# Fitting a minibinder to a NUDIX hydrolase

The surface this binder covers on its target, a NUDIX hydrolase, is formed by helices near the end of the chain, the loop between them, and the first few residues of the protein. It mixes hydrophobic side chains with charged groups and exposed backbone.

Target sequence: MLQFGEPRPGLNYRLRPTAFGLVFHDGKLACVRVDRGDATYYDLPGGAIDGDETEEQALVREFVEETGMAVKPFSRIAEAAQYFRKSDGEAINNRGGFWIAEYLSLDPAAKVEADHELVWLHPHTALKELRHDAHAWAVSAWLRR

Starting minibinder, 63 residues: MDEDARAEFERIFRILVSHGLLPPDALGPSREELLQRRPGESSEAYAERIHRLIQEVIAEAFR

Computed backbone of the complex, before any changes:
Amino acid sequence: MLQFGEPRPGLNYRLRPTAFGLVFHDGKLACVRVDRGDATYYDLPGGAIDGDETEEQALVREFVEETGMAVKPFSRIAEAAQYFRKSDGEAINNRGGFWIAEYLSLDPAAKVEADHELVWLHPHTALKELRHDAHAWAVSAWLRR
Amino acid sequence: MDEDARAEFERIFRILVSHGLLPPDALGPSREELLQRRPGESSEAYAERIHRLIQEVIAEAFR
């Protein structure tokens, strides 16, 4: 498993199991633009695995929460870890799978993450714009196929 | 278009090299020349050529 990010010496990075999705619809990749007031960045939809969820279950839940999109994961094409700092300063090491998922439907009213906005990016734009190298690498794994 | 395609290549190349999946001298000593737009090359043709280079380095790294 590849480890991305540059950890700061002396910080403890909390392992956070995650799942992220690659959803293509009409030739574009589903991404989220995250606006934290003082920063704006692009991520793949996804996040932490809650409780006893599988990666697939977490991914389905996160897509709805972040974008309002219902999806069906069907292929785990990559796995990676990513060091980063949350906006509150917490040091995190995300670790988990990247899944190709089928677009099923979109209901904007189902979205609950006010800071997240669904955006559709051309895959090569996503390679350049995604915040985390782990996410860009996952897109490259998809492009390999 | 040219700047976008080049930036896409440079990011992926850096990722692959920094993780030991690709040697730093991949594509040989003329890599910089390969990344330049050629005389008479349209922006679309340049982007397609750079995307093929991206596929080549990805294929090498995943081999």

All structures here are predictions, and every change in binding comes from a computer model's assessment of them, not from measurement.

Each variant mutates the incumbent, the best binder so far, and is compared with it. Leu2, Gln3, Phe4 and all residues numbered above 100 belong to the target; the others named belong to the binder.

## The contact faces of helices 1 and 3

What happens when p.Ile15Val trims a side chain in the binder's helix 1?

Result: The mutation is predicted to be very harmful. Ile15 rests against target Phe4, Asp133 and Trp137, whereas the valine variant cannot be placed with confidence. Isoleucine's extra carbon probably helps it reach the aromatic rings.

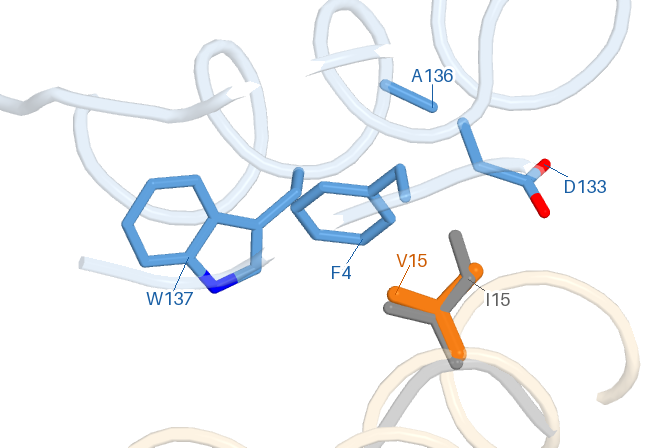
Close-up of p.Ile15Val laid onto the earlier pose, with the old side chain gray, the new one orange, and target Phe4, Asp133, Ala136 and Trp137 blue. The close-ups each come from a single predicted structure, whose polar contacts are dashed; the description keeps to bonds found in a majority of the models.

How does p.Glu8Gln, an amide for an acid in helix 1, compare?

Result: It is predicted to be very helpful, and this variant becomes the incumbent. Glu8 lies against target His124 and Leu127, Gln8 against His124 and Lys128. Elsewhere, Arg11 gains a hydrogen bond to the Arg131 backbone, Ile54 meets His124 and Ile58 meets Leu143, while Leu21 eases away from Leu2. A neutral polar group may be less costly to shield from water here than a charged one.

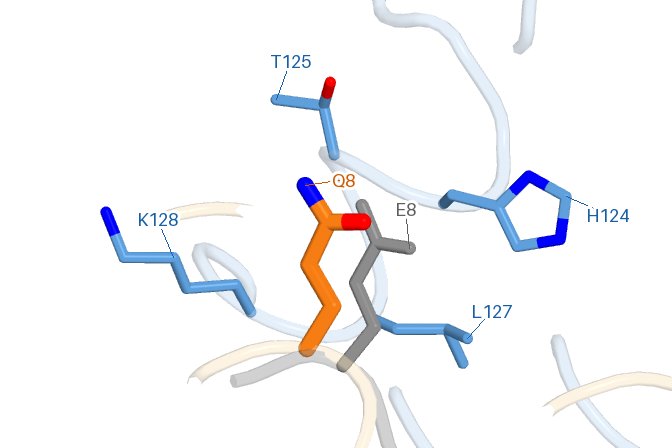
The p.Glu8Gln site beside target His124, Leu127 and Lys128.

What does p.Gln55Pro/p.Ile58Asp do in helix 3?

Result: The model rates the pair very harmful. Gln55 hydrogen-bonds to the target's Leu143 backbone, and Ile58 sits against Ser140, Leu143 and Arg144; the variant has no reliable placement. Proline may disrupt the helix, and aspartate puts charge where a hydrophobic group fits, so either could be responsible.

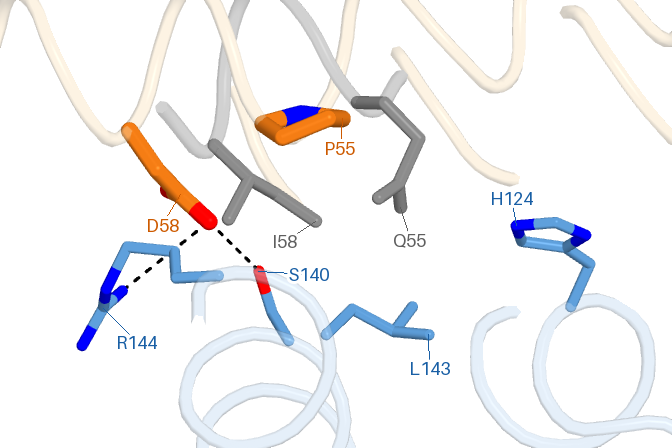
Both p.Gln55Pro and p.Ile58Asp, with target His124, Ser140, Leu143 and Arg144.

Back on helix 1, what follows from p.Arg11Ile/p.His19Arg?

Result: A very harmful effect is predicted. Arg11 hydrogen-bonds to the backbone of target Leu127, Lys128, Leu130, Arg131 and His132, forms a salt bridge with Asp133 and leans on Ala136. His19 covers Leu2 and Phe4. With both replaced, no convincing complex emerges. Isoleucine cannot supply arginine's polar network, a likely cause, though the pair does not separate the two effects.

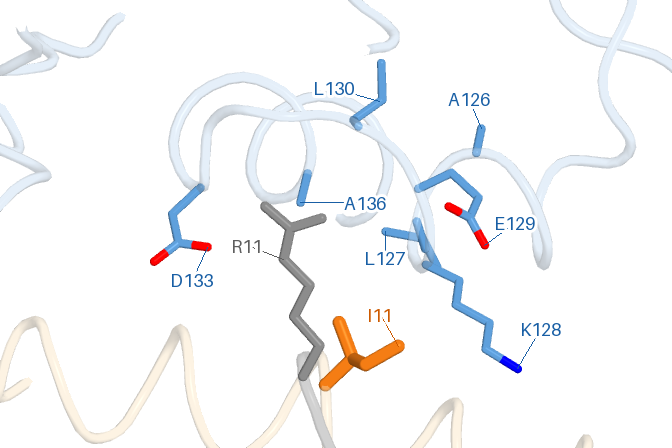
The p.Arg11Ile site among target Leu127, Lys128, Leu130 and Asp133.

What if p.His51Ser/p.Gln55Tyr shrinks one helix 3 residue and enlarges another?

Result: This is predicted to be harmful. Ser51 hydrogen-bonds to target His124, which His51 packs against. Tyr55 lies on His124 and Leu143 but lacks glutamine's bond to the Leu143 backbone, and Phe62 loses contact with Trp137. The new interactions apparently do not repay those given up.

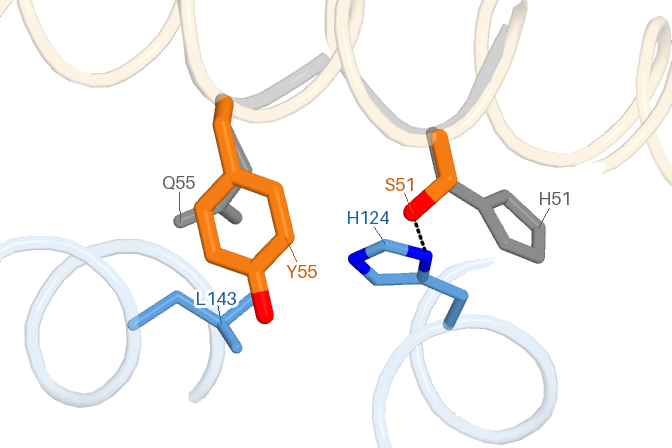
Mutations p.His51Ser and p.Gln55Tyr near target His124 and Leu143.

Suppose p.His19Asp/p.His51Val replaces a histidine on each helix: what then?

Result: The prediction is very harmful. His19 contacts target Leu2 and Phe4, and His51 contacts His124, but the variant's position is uncertain. Aspartate seems a poor partner for a hydrophobic patch, although valine's shorter reach may also matter.

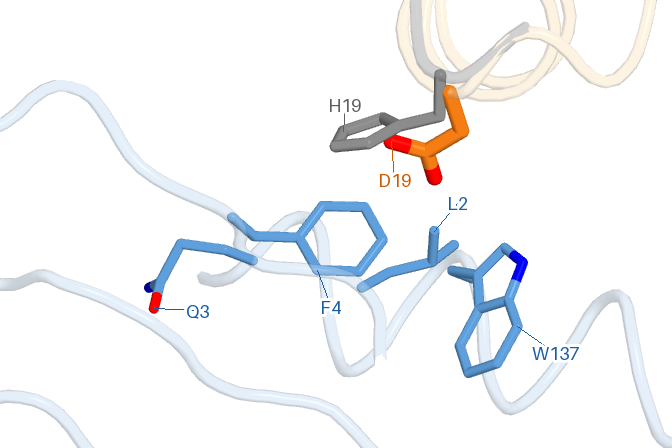
The p.His19Asp mutation laid onto the earlier pose, beside target Leu2, Gln3, Phe4 and Trp137.

How does the binder fare with leucines for two glutamines, p.Gln8Leu/p.Gln55Leu?

Result: Together they are predicted to be very harmful. Gln8 sits against target His124 and Lys128, and Gln55 bonds to the Leu143 backbone; with leucines, the model finds no dependable arrangement. Leucine is similar in size but its side chain cannot hydrogen-bond, suggesting that polarity matters at one or both sites.

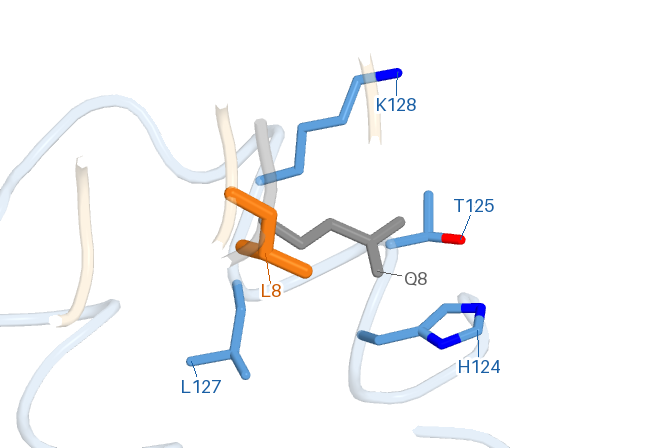
The p.Gln8Leu site with target His124, Thr125, Leu127 and Lys128.

What does an aromatic ring do on helix 3, in p.Ile58Tyr?

Result: In the model it is very harmful. Tyr58 keeps contact with target Ser140 and Arg144 and adds a hydrogen bond to Ser140, but loses Leu143. Ile54 leaves His124, Arg11 loses its bond to Arg131, Ile12 moves from Ser140 to Leu127, and Leu16 meets Trp137. The bulky ring probably disturbs the seating of both helices, which an added hydrogen bond need not offset.

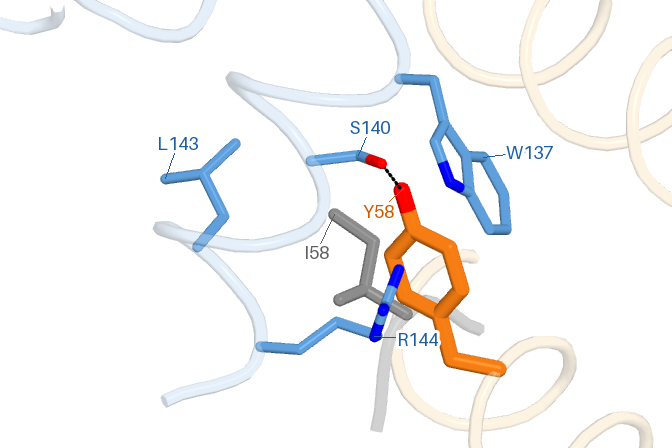
The p.Ile58Tyr site against target Trp137, Ser140, Leu143 and Arg144.

And what of methionine and phenylalanine at the two glutamine sites, p.Gln8Met/p.Gln55Phe?

Result: This pair is also predicted to be very harmful. No trustworthy pose shows what replaces Gln8's contacts with target His124 and Lys128 or Gln55's bond to Leu143. As with the leucines, making both sites nonpolar seems unsuitable, though neither can be singled out.

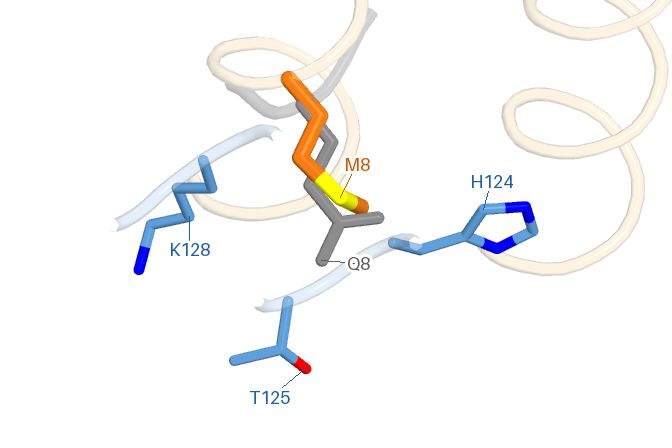
The p.Gln8Met site near target His124, Thr125 and Lys128.

## Around target Trp137, Asp133 and Leu127

What comes of p.Leu21Met/p.Gln55Glu, in the loop after helix 1 and in helix 3?

Result: The pair is predicted to be helpful, and both mutations enter the incumbent. Leu21 only grazes target Leu2 and Trp137, whereas Met21 settles against Trp137. Glu55 hydrogen-bonds to His124 in place of glutamine's bond to the Leu143 backbone, and Ile15 loses contact with Phe4. Methionine's flexible reach and glutamate's pairing with histidine are both plausible contributors.

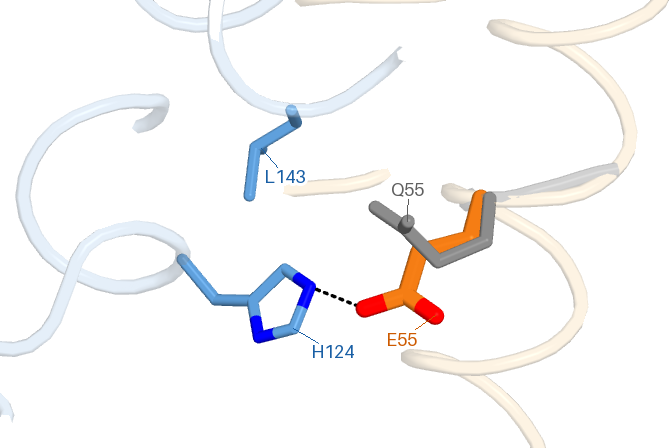
The p.Gln55Glu site with target His124 and Leu143.

How does p.Arg14Lys, one positive residue for another on helix 1, perform?

Result: It is predicted to be harmless but no gain, so the incumbent stays. Arg14 forms a salt bridge with target Asp133, while Lys14 makes no lasting contact. That bridge appears dispensable, perhaps because Arg11 also pairs with Asp133.

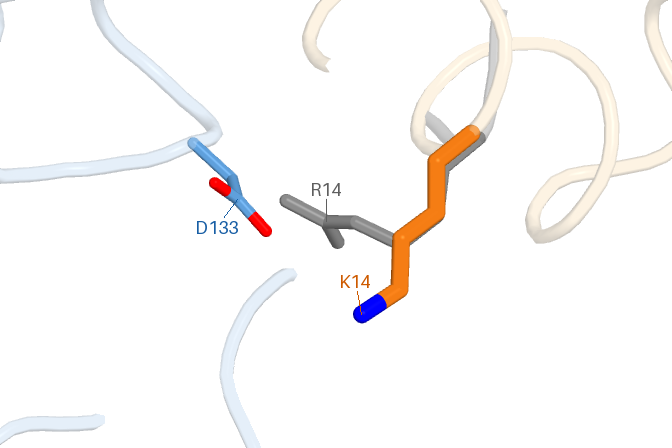
The p.Arg14Lys site beside target Asp133.

What happens when p.Ile12Val shortens another helix 1 side chain?

Result: The predicted effect is neutral, and the incumbent keeps isoleucine. Ile12 touches target Ser140, while Val12 touches Leu127, apparently an even trade.

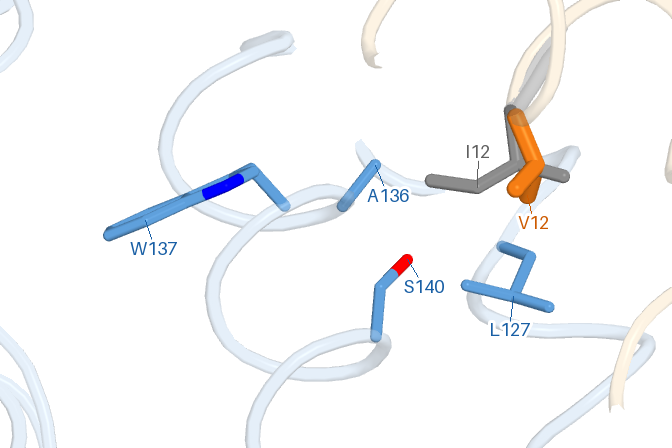
The p.Ile12Val site among target Leu127, Ala136, Trp137 and Ser140.

What about p.Ala7Ile/p.Phe62Gln, near opposite ends of the binder chain?

Result: The combination is computed to be harmful. Ala7 fits against target Lys128, but Ile7 only brushes it and His124. Phe62 covers Trp137, Ser140, Ala141 and Arg144, whereas Gln62 holds no steady contact. The binder shifts: Asp4 trades its Lys128 salt bridge for contact with His124, and Gln8 moves to Leu127 and Leu143. Either the lost ring or the added bulk could drive this.

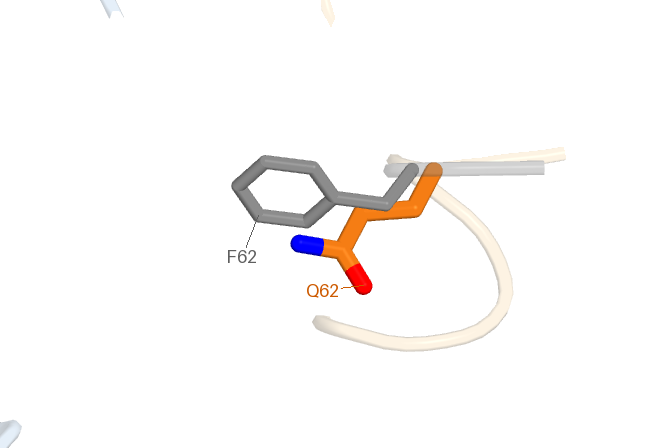
The p.Phe62Gln site, with the old binder laid onto the new pose and no target residue close enough to draw.

How does valine at position 12 behave alongside a new first residue, in p.Met1Ser/p.Ile12Val?

Result: Predicted to be helpful, this variant becomes the incumbent. Position 12 again exchanges target Ser140 for Leu127, and neither Met1 nor Ser1 steadily touches the target. Since valine alone is neutral, the gain seems to need Ser1, by itself or in combination, but the contacts do not explain it.

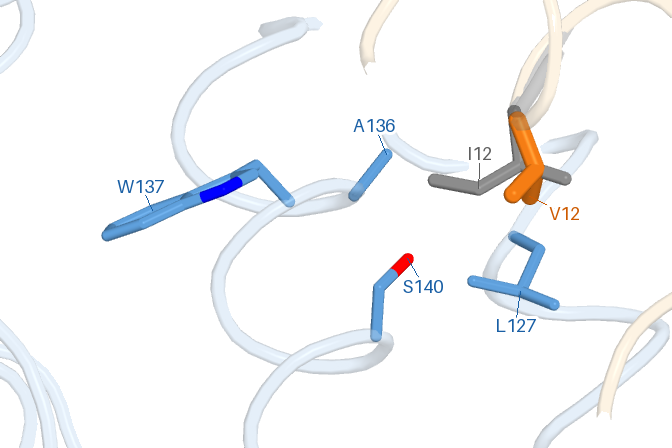
The p.Ile12Val mutation with target Leu127, Ala136, Trp137 and Ser140.

What if that helix 1 position takes a ring, p.Val12Tyr?

Result: The change is predicted to be very harmful. Val12 nestles against target Leu127, and the tyrosine variant cannot be positioned reliably. A space that accepts isoleucine or valine is probably too tight for tyrosine.

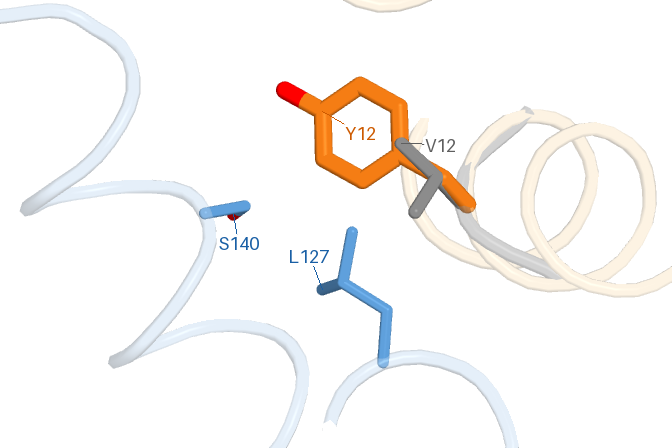
The p.Val12Tyr site near target Leu127 and Ser140.

Where does p.Met21Leu/p.Phe62Tyr, in the loop and at the end of helix 3, leave the design?

Result: The model judges it harmful. Leu21 only skims target Leu2 and Trp137, giving up methionine's closer fit to the tryptophan. Tyr62 hydrogen-bonds to Trp137 and retains Arg144, but loses phenylalanine's packing on Trp137, Ser140 and Ala141. Asp4 gains packing on Lys128. Thinner hydrophobic cover around Trp137, from either mutation, may be the cost.

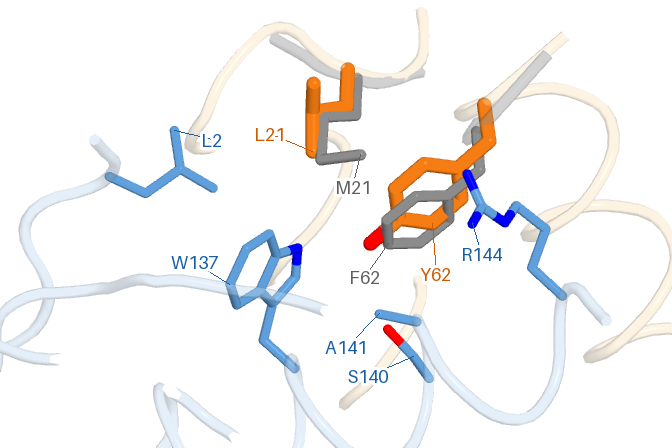
Mutations p.Met21Leu and p.Phe62Tyr with target Leu2, Trp137, Ser140, Ala141 and Arg144.

## Helix 1 and its neighbours

What do two asparagines bring, in p.Arg11Asn/p.Ile54Asn?

Result: They are predicted to be very harmful. Arg11 engages the target backbone between Leu127 and His132 as well as Asp133, while Ile54 on helix 3 rests on His124. The variant yields no credible pose. Asparagine is probably too short to span arginine's network, though losing Ile54 may contribute.

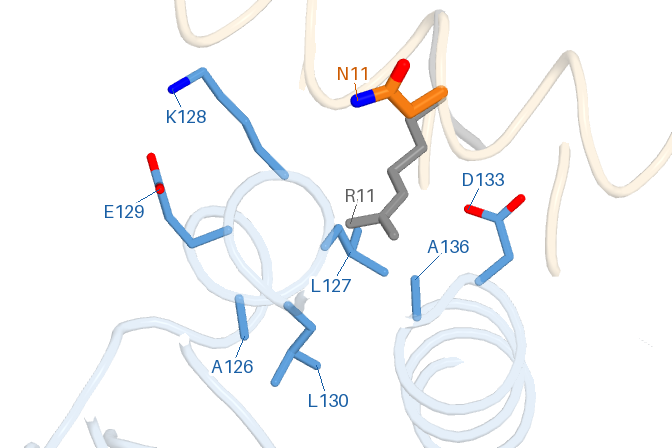
The p.Arg11Asn mutation laid onto the earlier pose, among target Leu127, Lys128, Leu130 and Asp133.

How does helix 1 respond to p.Gln8Thr/p.Ile15Trp?

Result: The computed effect is very harmful. Gln8 meets target His124 and Lys128, and Ile15 meets Asp133 and Trp137; their replacements leave the complex unresolved. Tryptophan may overfill its site, or threonine may fall short of glutamine's partners.

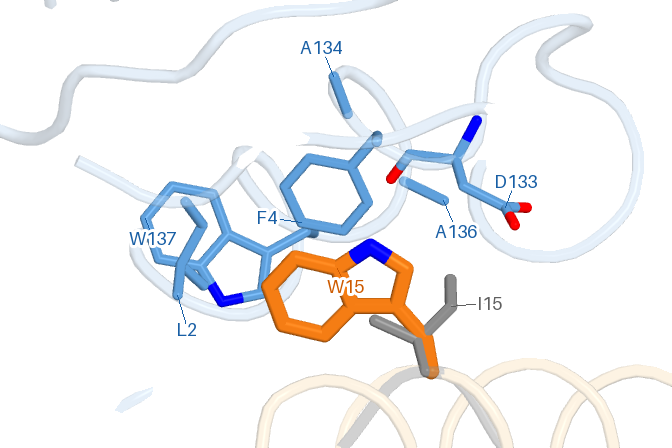
The p.Ile15Trp mutation laid onto the earlier pose, near target Phe4, Asp133, Ala136 and Trp137.

What does an acid early in helix 1 do, in p.Ala7Asp?

Result: It is predicted to be harmless, with no advantage, and the incumbent stands. Both alanine and aspartate lie against target Lys128. No salt bridge appears, a reminder that neighbouring opposite charges need not pair.

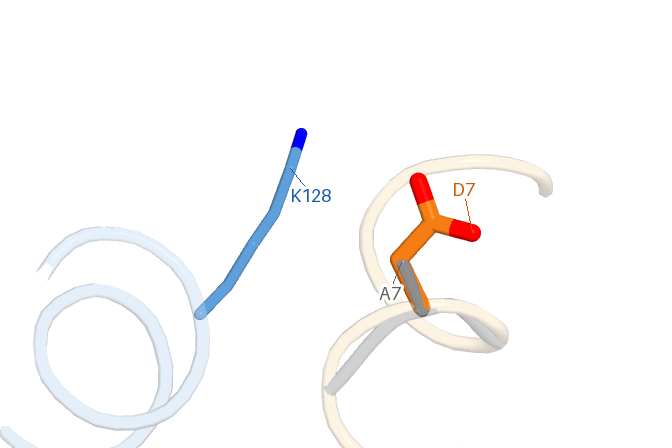
The p.Ala7Asp site beside target Lys128.

## The whole interface

The best design carries p.Met1Ser/p.Glu8Gln/p.Ile12Val/p.Leu21Met/p.Gln55Glu. It is predicted to bind far better than the start, and its interface is modelled with confidence.

Final sequence: SDEDARAQFERVFRILVSHGMLPPDALGPSREELLQRRPGESSEAYAERIHRLIEEVIAEAFR

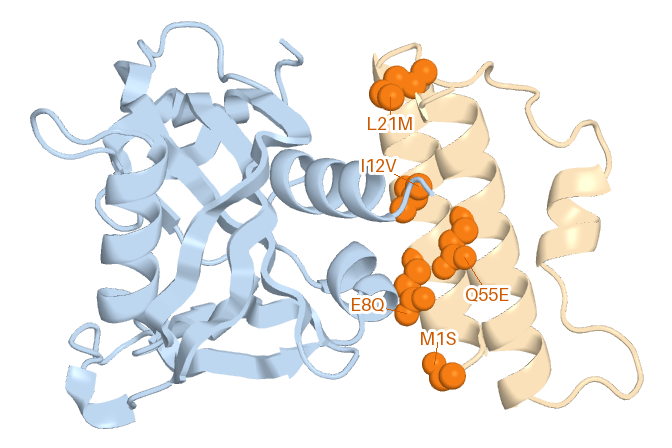
The final complex, with the target pale blue, the binder pale orange, and side chains that differ from the start as orange spheres.

What, then, does this target want? On helix 1, the predictions favor neutral, polar Gln8 beside target His124 and Lys128, valine or isoleucine at position 12, and isoleucine at 15 against Trp137. They also favor keeping Arg11 for the target backbone and Asp133, and His19 for Leu2 and Phe4, although these are changed only in pairs.

Beyond helix 1, they favor Ile58 against target Ser140, Leu143 and Arg144. Paired mutations further support Met21 and Phe62 around Trp137, and His51, Ile54 and a hydrogen-bonding Glu55 around His124. Positions 7 and 14 tolerate aspartate and lysine respectively.

The predictions argue against tyrosine at 12 or 58, shortening Ile15, an acid at 8, and making 8 and 55 hydrophobic together. They also discourage giving up close packing for a new hydrogen bond.